# Reshaping a nanobody against a NUDIX hydrolase

The target, a NUDIX hydrolase from Pseudomonadota (possibly one domain of it): MSKNEIDVGQIRRWFDKIDARKGIGQELYLAISQMTPSVNVDLIIKSPDDTSTLLTWRDDQYYGPGWHVPGGVIRFKEKMIERVYKVAITEFNRDLVEVNGPVGFHEMFNHTRDVRGHFVSFVFSVKFNKPPDPSLEVISEPFNGGWCWFDSCPNELIPNQAALKKYL

The starting binder, a 120-residue nanobody: QVQLQESGGGLVQPGGSLRLSCAASGSIFSFLAMGWYRQDPGKGRELVALIRNGGGTSYAGSVKGRFTISRDNAKNTVYLEMSSLKPEDTAVYYCNAERRGVGKYTDEFWGQGTQVTVSS

Predicted complex (target, then binder):
């Protein structure tokens, strides 16, 4: 074997030790993310009267603090609808009474880096089974994990979600 | 590496009570949520109860009012208090934890499971 030759057989043997359904860890996720697109779901959470969209404030390591459309990376052999419900439960402690979708999709390419450089996201329009937790409502100063209803796209939507503006 | 260890399962008569514990090998403060799933043989795992880092809880409809999830951050442990147990609650119960990673990626951690059997 030459000094610089990649041993694909050994790579496959290492991967055989991984149960991807149980999570693969952030470091392995980052490594794989430079070789294949990540597939996401994004949740357009509508108010009961369809006039507003719920966003969350998050301190993002790469884009800085800002409003986010909530969503999640789909795991290996996870159905996208399963991830939609999981995001609602784990991020908001809510079930969903309406799930419409996918209503669209978007592709995102980061042209300056390969790690997390390519996403395909499926967009779902959803509604909670009951009002969001009022203790997490942002009234004035945003905080990590806070939420707010928006009638239109806020200026502080994180830049990498610009393609989602048409749903807001 | 986070490790989760369940305990407290066993055999109980209908109407009985059990307390399940899930001990984590590290601080649970950083998790988005921890909770309990259960699985019948040959079926997928279903959510039973969830507790978020902020304290909010969620329950499956079939256990609401009978089960209570709680946590002790000092002991890095999550509990499931099960009362008024029914034969349909028989399953392997798994502890689960979810931690936010980079972007929209999340890590999940699972315990090995503990058997609960409700025998009529």
């Amino acid at each position: 074997m030459s000094k610089n030759e990649i041993d694909v057989g050994q790579i496959r043997r290492w991967f055989d030790k991984i149960d991807a359904r149980k999570g693969i860890g952030q470091e392995l996720y980052l490594a794989i993310s430079q070789m294949t697109p990540s597939v996401n779901v994004d949740l357009i959470i509508k108010s009961p009267d369809d006039t507003s969209t719920l966003l969350t404030w998050r301190d993002d390591q790469y884009y800085g603090p800002g409003w986010h459309v909530p969503g999640g990376v789909i795991r290996f052999k996870e159905k996208m609808i399963e991830r939609v419900y999981k995001v609602a439960i784990t991020e908001f402690n809510r079930d969903l009474v309406e799930v419409n979708g996918p209503v669209g999709f978007h592709e995102m390419f980061n042209h300056t880096r390969d790690v997390r450089g390519h996403f395909v996201s499926f967009v779902f329009s959803v509604k909670f089974n009951k009002p969001p937790d009022p203790s997490l409502e942002v009234i004035s100063e945003p905080f990590n994990g806070g939420w707010c209803w928006f009638d239109s796209c806020p200026n502080e939507l994180i830049p990498n979600q610009a393609a989602l503006k048409k749903y807001l | 590496q986070v490790q989760l260890q369940e305990s407290g399962g066993g055999l109980v008569q209908p109407g009985g009570s059990l307390r399940l514990s899930c001990a984590a090998s590290g601080s649970i403060f950083s998790f988005l949520a921890m909770g309990w799933y259960r699985q019948d043989p040959g079926k997928g795992r279903e959510l039973v109860a969830l507790i978020r880092n902020g304290g909010g809880t969620s329950y499956a409809g079939s256990v609401k009012g009978r089960f209570t999830i709680s946590r002790d951050n000092a002991k890095n442990t999550v509990y499931l208090e099960m009362s008024s147990l029914k034969p349909e609650d028989t399953a392997v119960y798994y502890c689960n934890a979810e931690r936010r990673g980079v972007g929209k990626y999340t890590d999940e951690f699972w315990g090995q499971g503990t058997q609960v059997t409700v025998s009529s």

The nanobody's CDR3 loop lies along target residues that include Gln26, Tyr29, Asp42 and Arg75. Its CDR1, CDR2 and nearby framework meet the helix bearing the target's Ile89 and Thr90, and the loop that follows. Numbering runs sequentially along each chain rather than by an antibody scheme.

All structures and binding effects here are computed, and none has been tested by experiment. Each step makes one replacement in the current lead, the best design so far.

## Step 1: p.Ser58Asn

The binder's Ser58, in CDR2, just grazes the target's Asn93. What does a longer polar side chain do here?

Result: Predicted affinity is essentially unchanged, and the starting design remains the lead. Asn58 rests against the target's Ile89, a contact that apparently adds little.

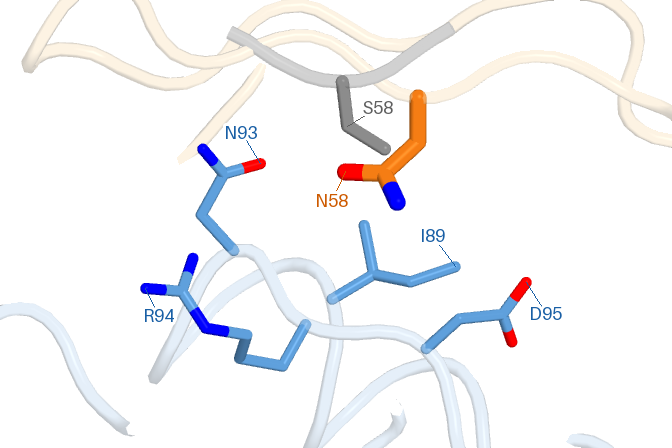
Close-up of p.Ser58Asn with target Ile89, Asn93 and Asp95, showing the old side chain in gray, the new in orange and the target's residues in blue. Dashes in these pictures mark polar contacts in a single prediction; some don't hold up in repeat predictions, and the text doesn't count them.

## Step 2: p.Arg100His

In CDR3, Arg100 forms a salt bridge with the target's Glu91 but also presses against the like-charged target Arg58. How does histidine compare?

Result: The replacement is predicted to impair binding and is dropped. No reliable bound structure emerges. Histidine is shorter and mostly neutral, so losing the salt bridge probably outweighs any relief from repulsion.

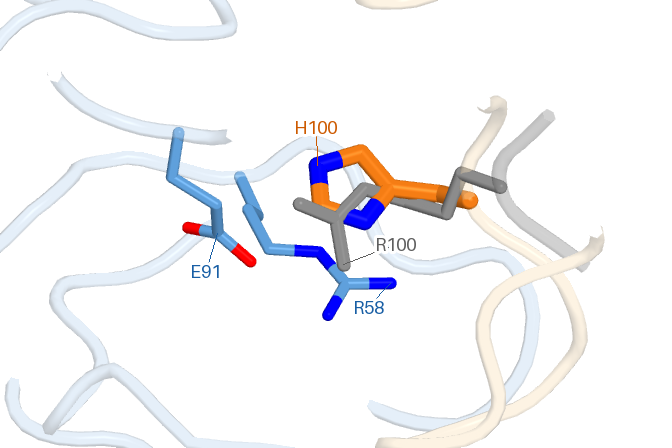
p.Arg100His beside the target's Arg58 and Glu91.

## Step 3: p.Tyr105Glu

Tyr105 in CDR3 hydrogen-bonds to the target's Ile24 backbone and lies against Gly25, Gln26, Tyr29 and Val73. Does glutamate suit this spot?

Result: Predicted affinity decreases, so tyrosine stays. The variant's placement is uncertain, but a flexible, charged side chain is likely a poor substitute for a broad ring on this partly hydrophobic surface.

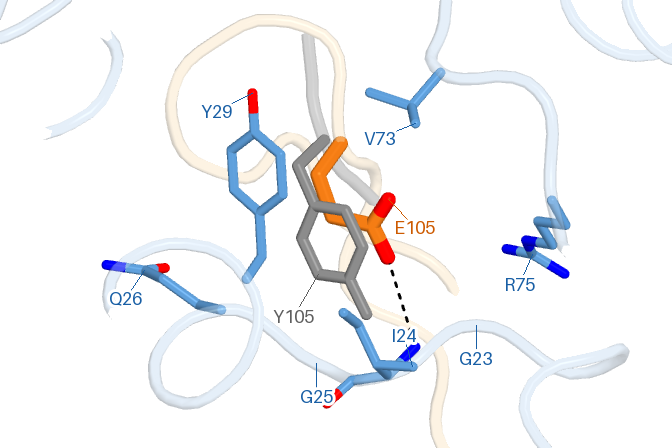
p.Tyr105Glu with target residues including Ile24, Gln26, Tyr29 and Val73.

## Step 4: p.Ala33Val

Ala33 in CDR1 sits against the target's Thr90. What happens with a larger, branched side chain?

Result: The variant is a better predicted binder and becomes the current lead. Val33 only brushes target Ile89 and Thr90, but its surroundings shift. Binder Leu47 now meets Glu82 and hydrogen-bonds to it through its backbone, while binder Leu50 reaches Lys86. The binder's Arg52 loses contacts with Glu91 and Phe92, and its Tyr105 with Val73. The gain may come from resettling against the target's helix.

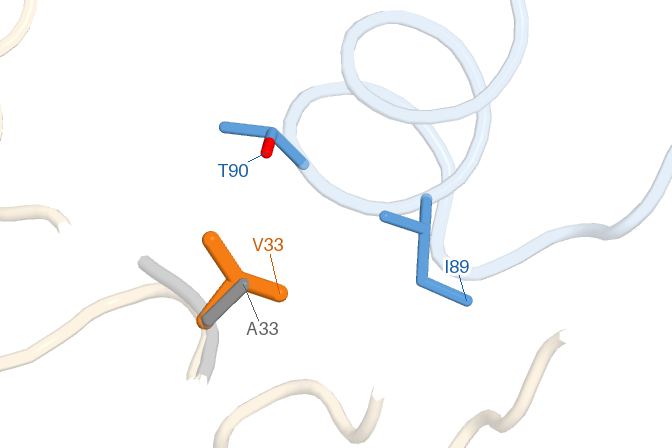
p.Ala33Val near target Ile89 and Thr90, with the old binder laid onto the new pose.

## Step 5: p.Thr106Val

In the current lead, CDR3's Thr106 makes a backbone hydrogen bond to the target's Arg75. What if a methyl takes the place of its hydroxyl?

Result: Predicted affinity decreases sharply, and threonine is kept. The complex cannot be modeled with confidence. Valine could make the same backbone bond, so the hydroxyl may be what matters: it also bonds to Arg75 in the starting design.

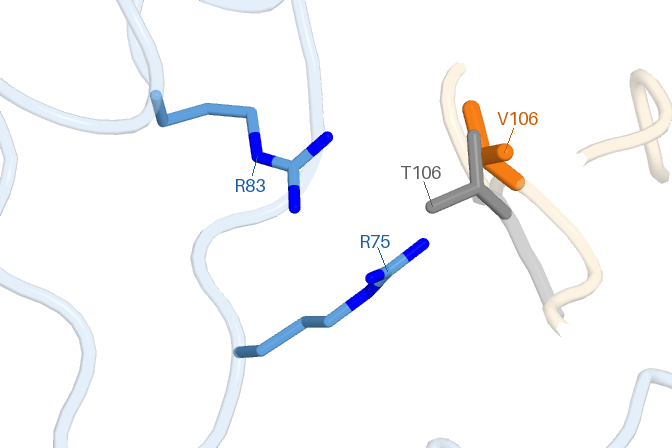
p.Thr106Val alongside the target's Arg75 and Arg83.

## Step 6: p.Asp107Asn

Next along CDR3, Asp107 hydrogen-bonds to the backbone of the target's Gly25. How does its neutral counterpart fare?

Result: This is a much poorer predicted binder, with no dependable pose, and it is set aside. Asparagine can hydrogen-bond too, and the contacts do not explain so large a loss.

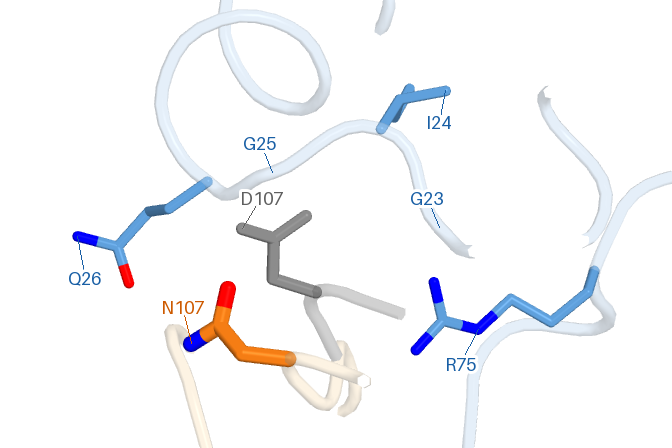
p.Asp107Asn with target Gly23 through Gln26 and Arg75.

## Step 7: p.Tyr105Ala

The binder's Tyr105 now leans on the target's Tyr29 and Arg75. What does trimming it to a methyl group do?

Result: The replacement is predicted to impair binding severely and is not kept. As with glutamate, the binding geometry is unresolved. Both variants remove the ring, suggesting that its packing helps anchor CDR3.

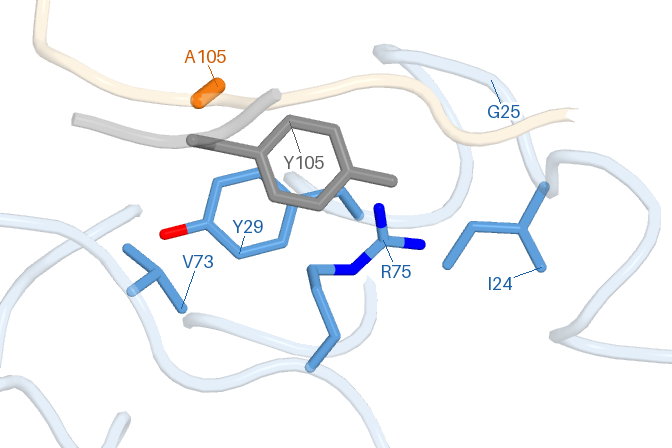
p.Tyr105Ala laid onto the earlier design's pose, with target Ile24, Tyr29, Val73 and Arg75.

## Step 8: p.Thr57Leu

Thr57 in CDR2 has only glancing contact with the target's Ile89 and Asp95. How does a bigger, hydrophobic residue behave?

Result: Predicted affinity falls steeply, leaving the lead as it is. No trustworthy pose is found, and threonine's faint contacts do not account for the drop. Leucine might disturb the shape of CDR2.

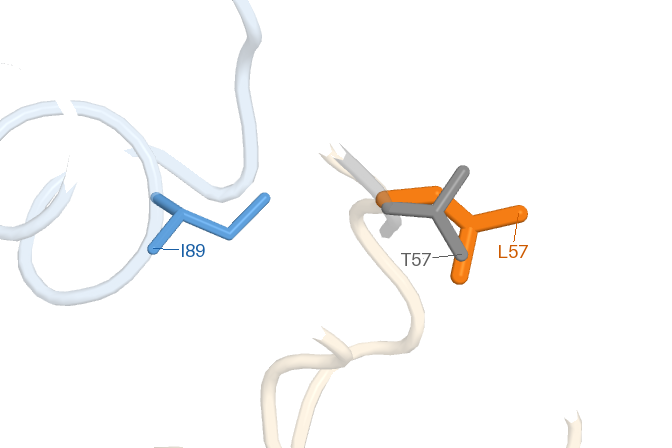
p.Thr57Leu laid onto the earlier design's pose, near target Ile89.

## Step 9: p.Lys104Arg

CDR3's Lys104 forms a salt bridge with the target's Asp42, hydrogen-bonds to the Val69 backbone and lies across Gly71 and Gly72. Its own backbone pairs with that of target Val73. What does arginine change?

Result: The replacement is predicted to improve binding greatly and is carried forward with Val33. Arg104 keeps all of these interactions. Elsewhere, binder Tyr105 regains Val73, Thr106 restores its side-chain bond to Arg75, and Trp110 moves from Arg21 to Lys22. Binder Glu98 also no longer sits near the like-charged target Glu78. Arginine's flat guanidinium group may fit better over the glycines and so seat the whole loop more snugly.

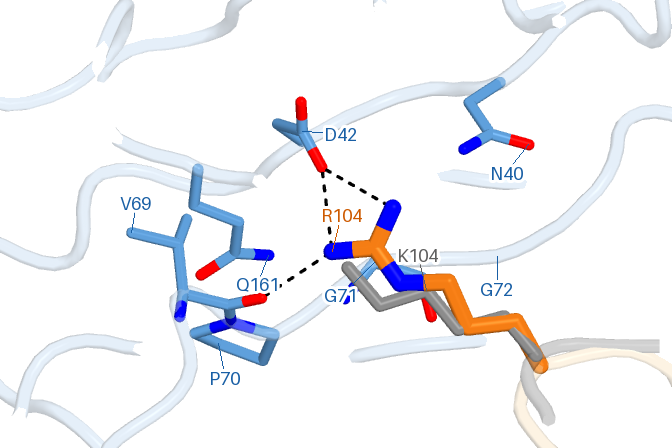
p.Lys104Arg among target residues including Asp42, Val69, Gly71 and Gly72.

## Step 10: p.Ser58Asp

In the current lead, the binder's Ser58 hydrogen-bonds to the target's Asp95. What is the effect of a carboxylate here?

Result: The variant is a far poorer predicted binder and is discarded. Its pose is uncertain, but aspartate would trade a hydrogen-bond donor for a negative charge facing Asp95, which likely repels it.

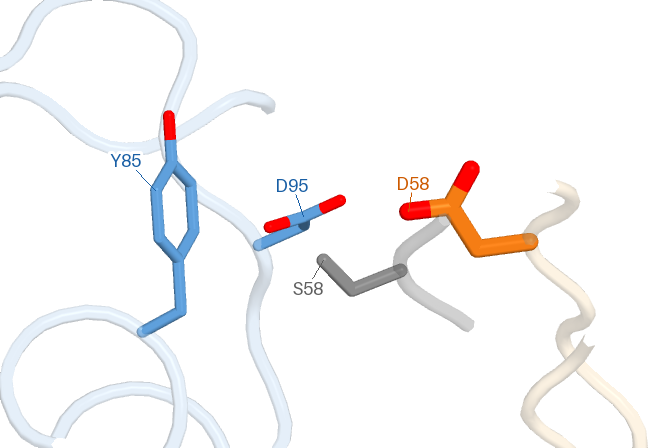
p.Ser58Asp near the target's Tyr85 and Asp95.

## Step 11: p.Gly103Ala

Gly103 in CDR3 lightly touches the target's Arg58, Asp60 and Arg116. What does adding a methyl group do?

Result: Predicted affinity decreases greatly, so glycine remains. Ala103 does pack against target Arg116, but that contact does not explain the loss. The loop may need a backbone conformation that only glycine adopts easily.

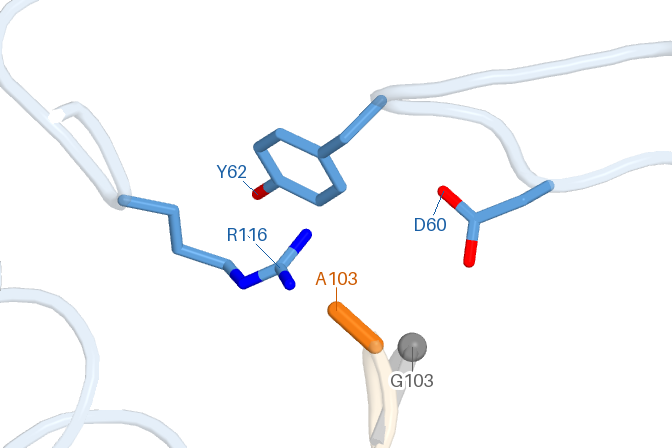
p.Gly103Ala with target Asp60, Tyr62 and Arg116.

## Step 12: p.Arg52Ala

Arg52 in CDR2 hydrogen-bonds to the backbones of the target's Ile89 and Thr90, and rests on both residues and on Asn93. What follows from cutting it back to alanine?

Result: Predicted affinity increases greatly, and this variant takes over as the current lead. Ala52 gives up the hydrogen bonds but still touches Ile89 and Asn93, and the binder's Gly55 backbone gains a bond to Asn93. Removing a bulky, charged side chain probably lets CDR2 settle closer to the target.

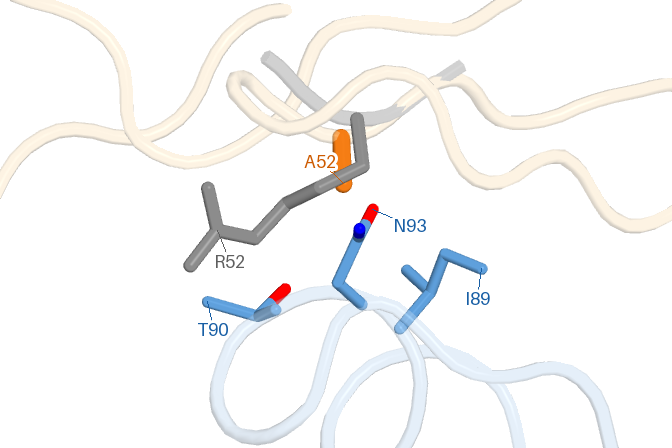
p.Arg52Ala against the target's Ile89, Thr90 and Asn93.

## Step 13: p.Ser58Asp

With Ala52 in place, the binder's Ser58 both hydrogen-bonds to and packs against target Asp95. How does aspartate fare in this setting?

Result: It is again predicted to impair binding severely, and serine stays. Asp58 touches the target's Tyr85 and Asp95 but loses the hydrogen bond. The two carboxylates sit close together, which supports repulsion as the cause and fits the earlier tolerance of neutral asparagine.

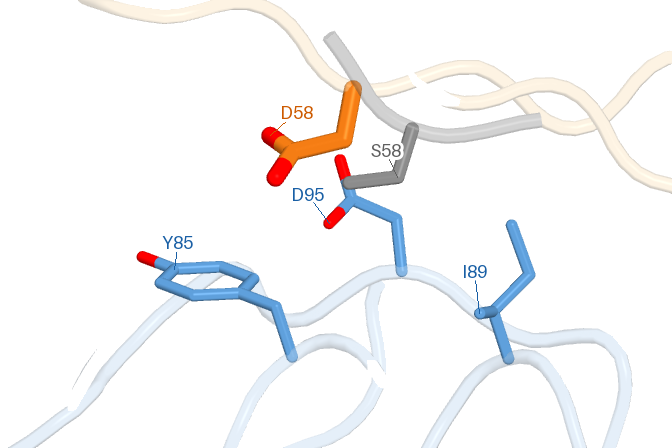
p.Ser58Asp with target Tyr85, Ile89 and Asp95.

## Step 14: p.Tyr59His

Tyr59 in CDR2 makes only marginal contact with the target's Asp95. Does a smaller ring make a difference?

Result: Predicted affinity holds about level, and the lead is unchanged. His59 is just as distant from the target, so this position probably contributes little.

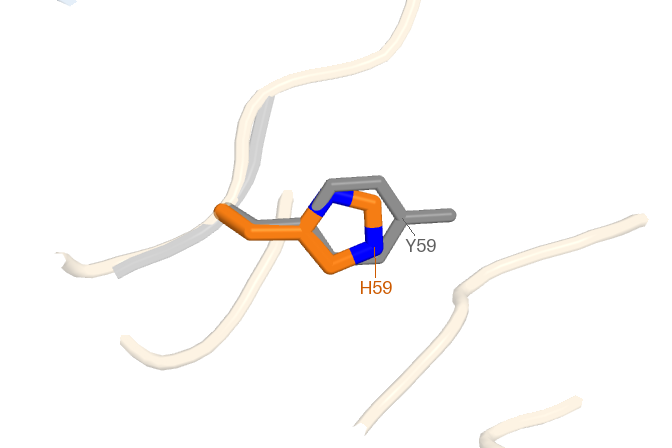
p.Tyr59His, with no target residue close enough to be drawn.

## Step 15: p.Asp107Leu

The binder's Asp107 now lies against the target's Gln26 and hydrogen-bonds to it. What happens with nonpolar leucine?

Result: The variant is a comparable predicted binder and is not adopted. Leu107 packs against target Gly25 and Gln26. Binder Val102 gains contact with Tyr29, while binder Tyr105 loses a backbone bond to Gln26. Packing may offset the lost hydrogen bonds. The charge is evidently dispensable in this lead, leaving the asparagine result in an earlier lead unexplained.

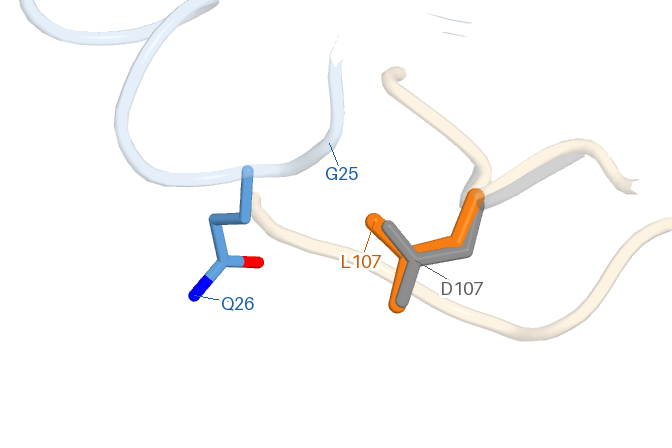
p.Asp107Leu beside the target's Gly25 and Gln26.

## The resulting design

The best design carries p.Ala33Val, p.Arg52Ala and p.Lys104Arg. It is a far better predicted binder than the start, with a confidently modeled interface.

Its sequence: QVQLQESGGGLVQPGGSLRLSCAASGSIFSFLVMGWYRQDPGKGRELVALIANGGGTSYAGSVKGRFTISRDNAKNTVYLEMSSLKPEDTAVYYCNAERRGVGRYTDEFWGQGTQVTVSS

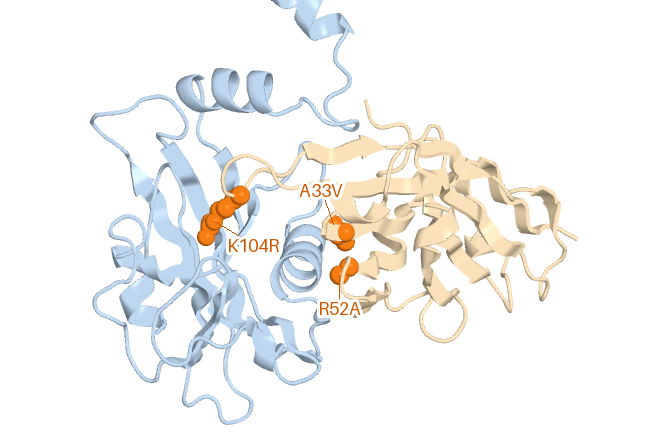
The whole final complex, with the target in pale blue, the binder in pale orange and the side chains that differ from the start as orange spheres.

## What this target wants from a binder

In CDR3, the predictions favor arginine over lysine at 104, reaching the target's Asp42, and a tyrosine ring at 105 against Tyr29 and Val73. They also favor Arg100 to pair with target Glu91, glycine at 103, and threonine's hydroxyl at 106 beside target Arg75. Binder Glu98 and Glu108 form salt bridges with basic target residues, though neither is varied here.

Around the target's helix and the loop after it, the predictions favor valine at binder position 33 and a small side chain at 52, with the CDR2 backbone bonding to Asn93. Position 58 does best with a neutral polar residue near target Asp95.

The replacements to avoid, by these predictions, are aspartate at 58, leucine at 57, histidine at 100, alanine at 103, loss of the ring at 105, valine at 106 and asparagine at 107. Histidine at 59 and leucine at 107 appear tolerated but bring no predicted gain.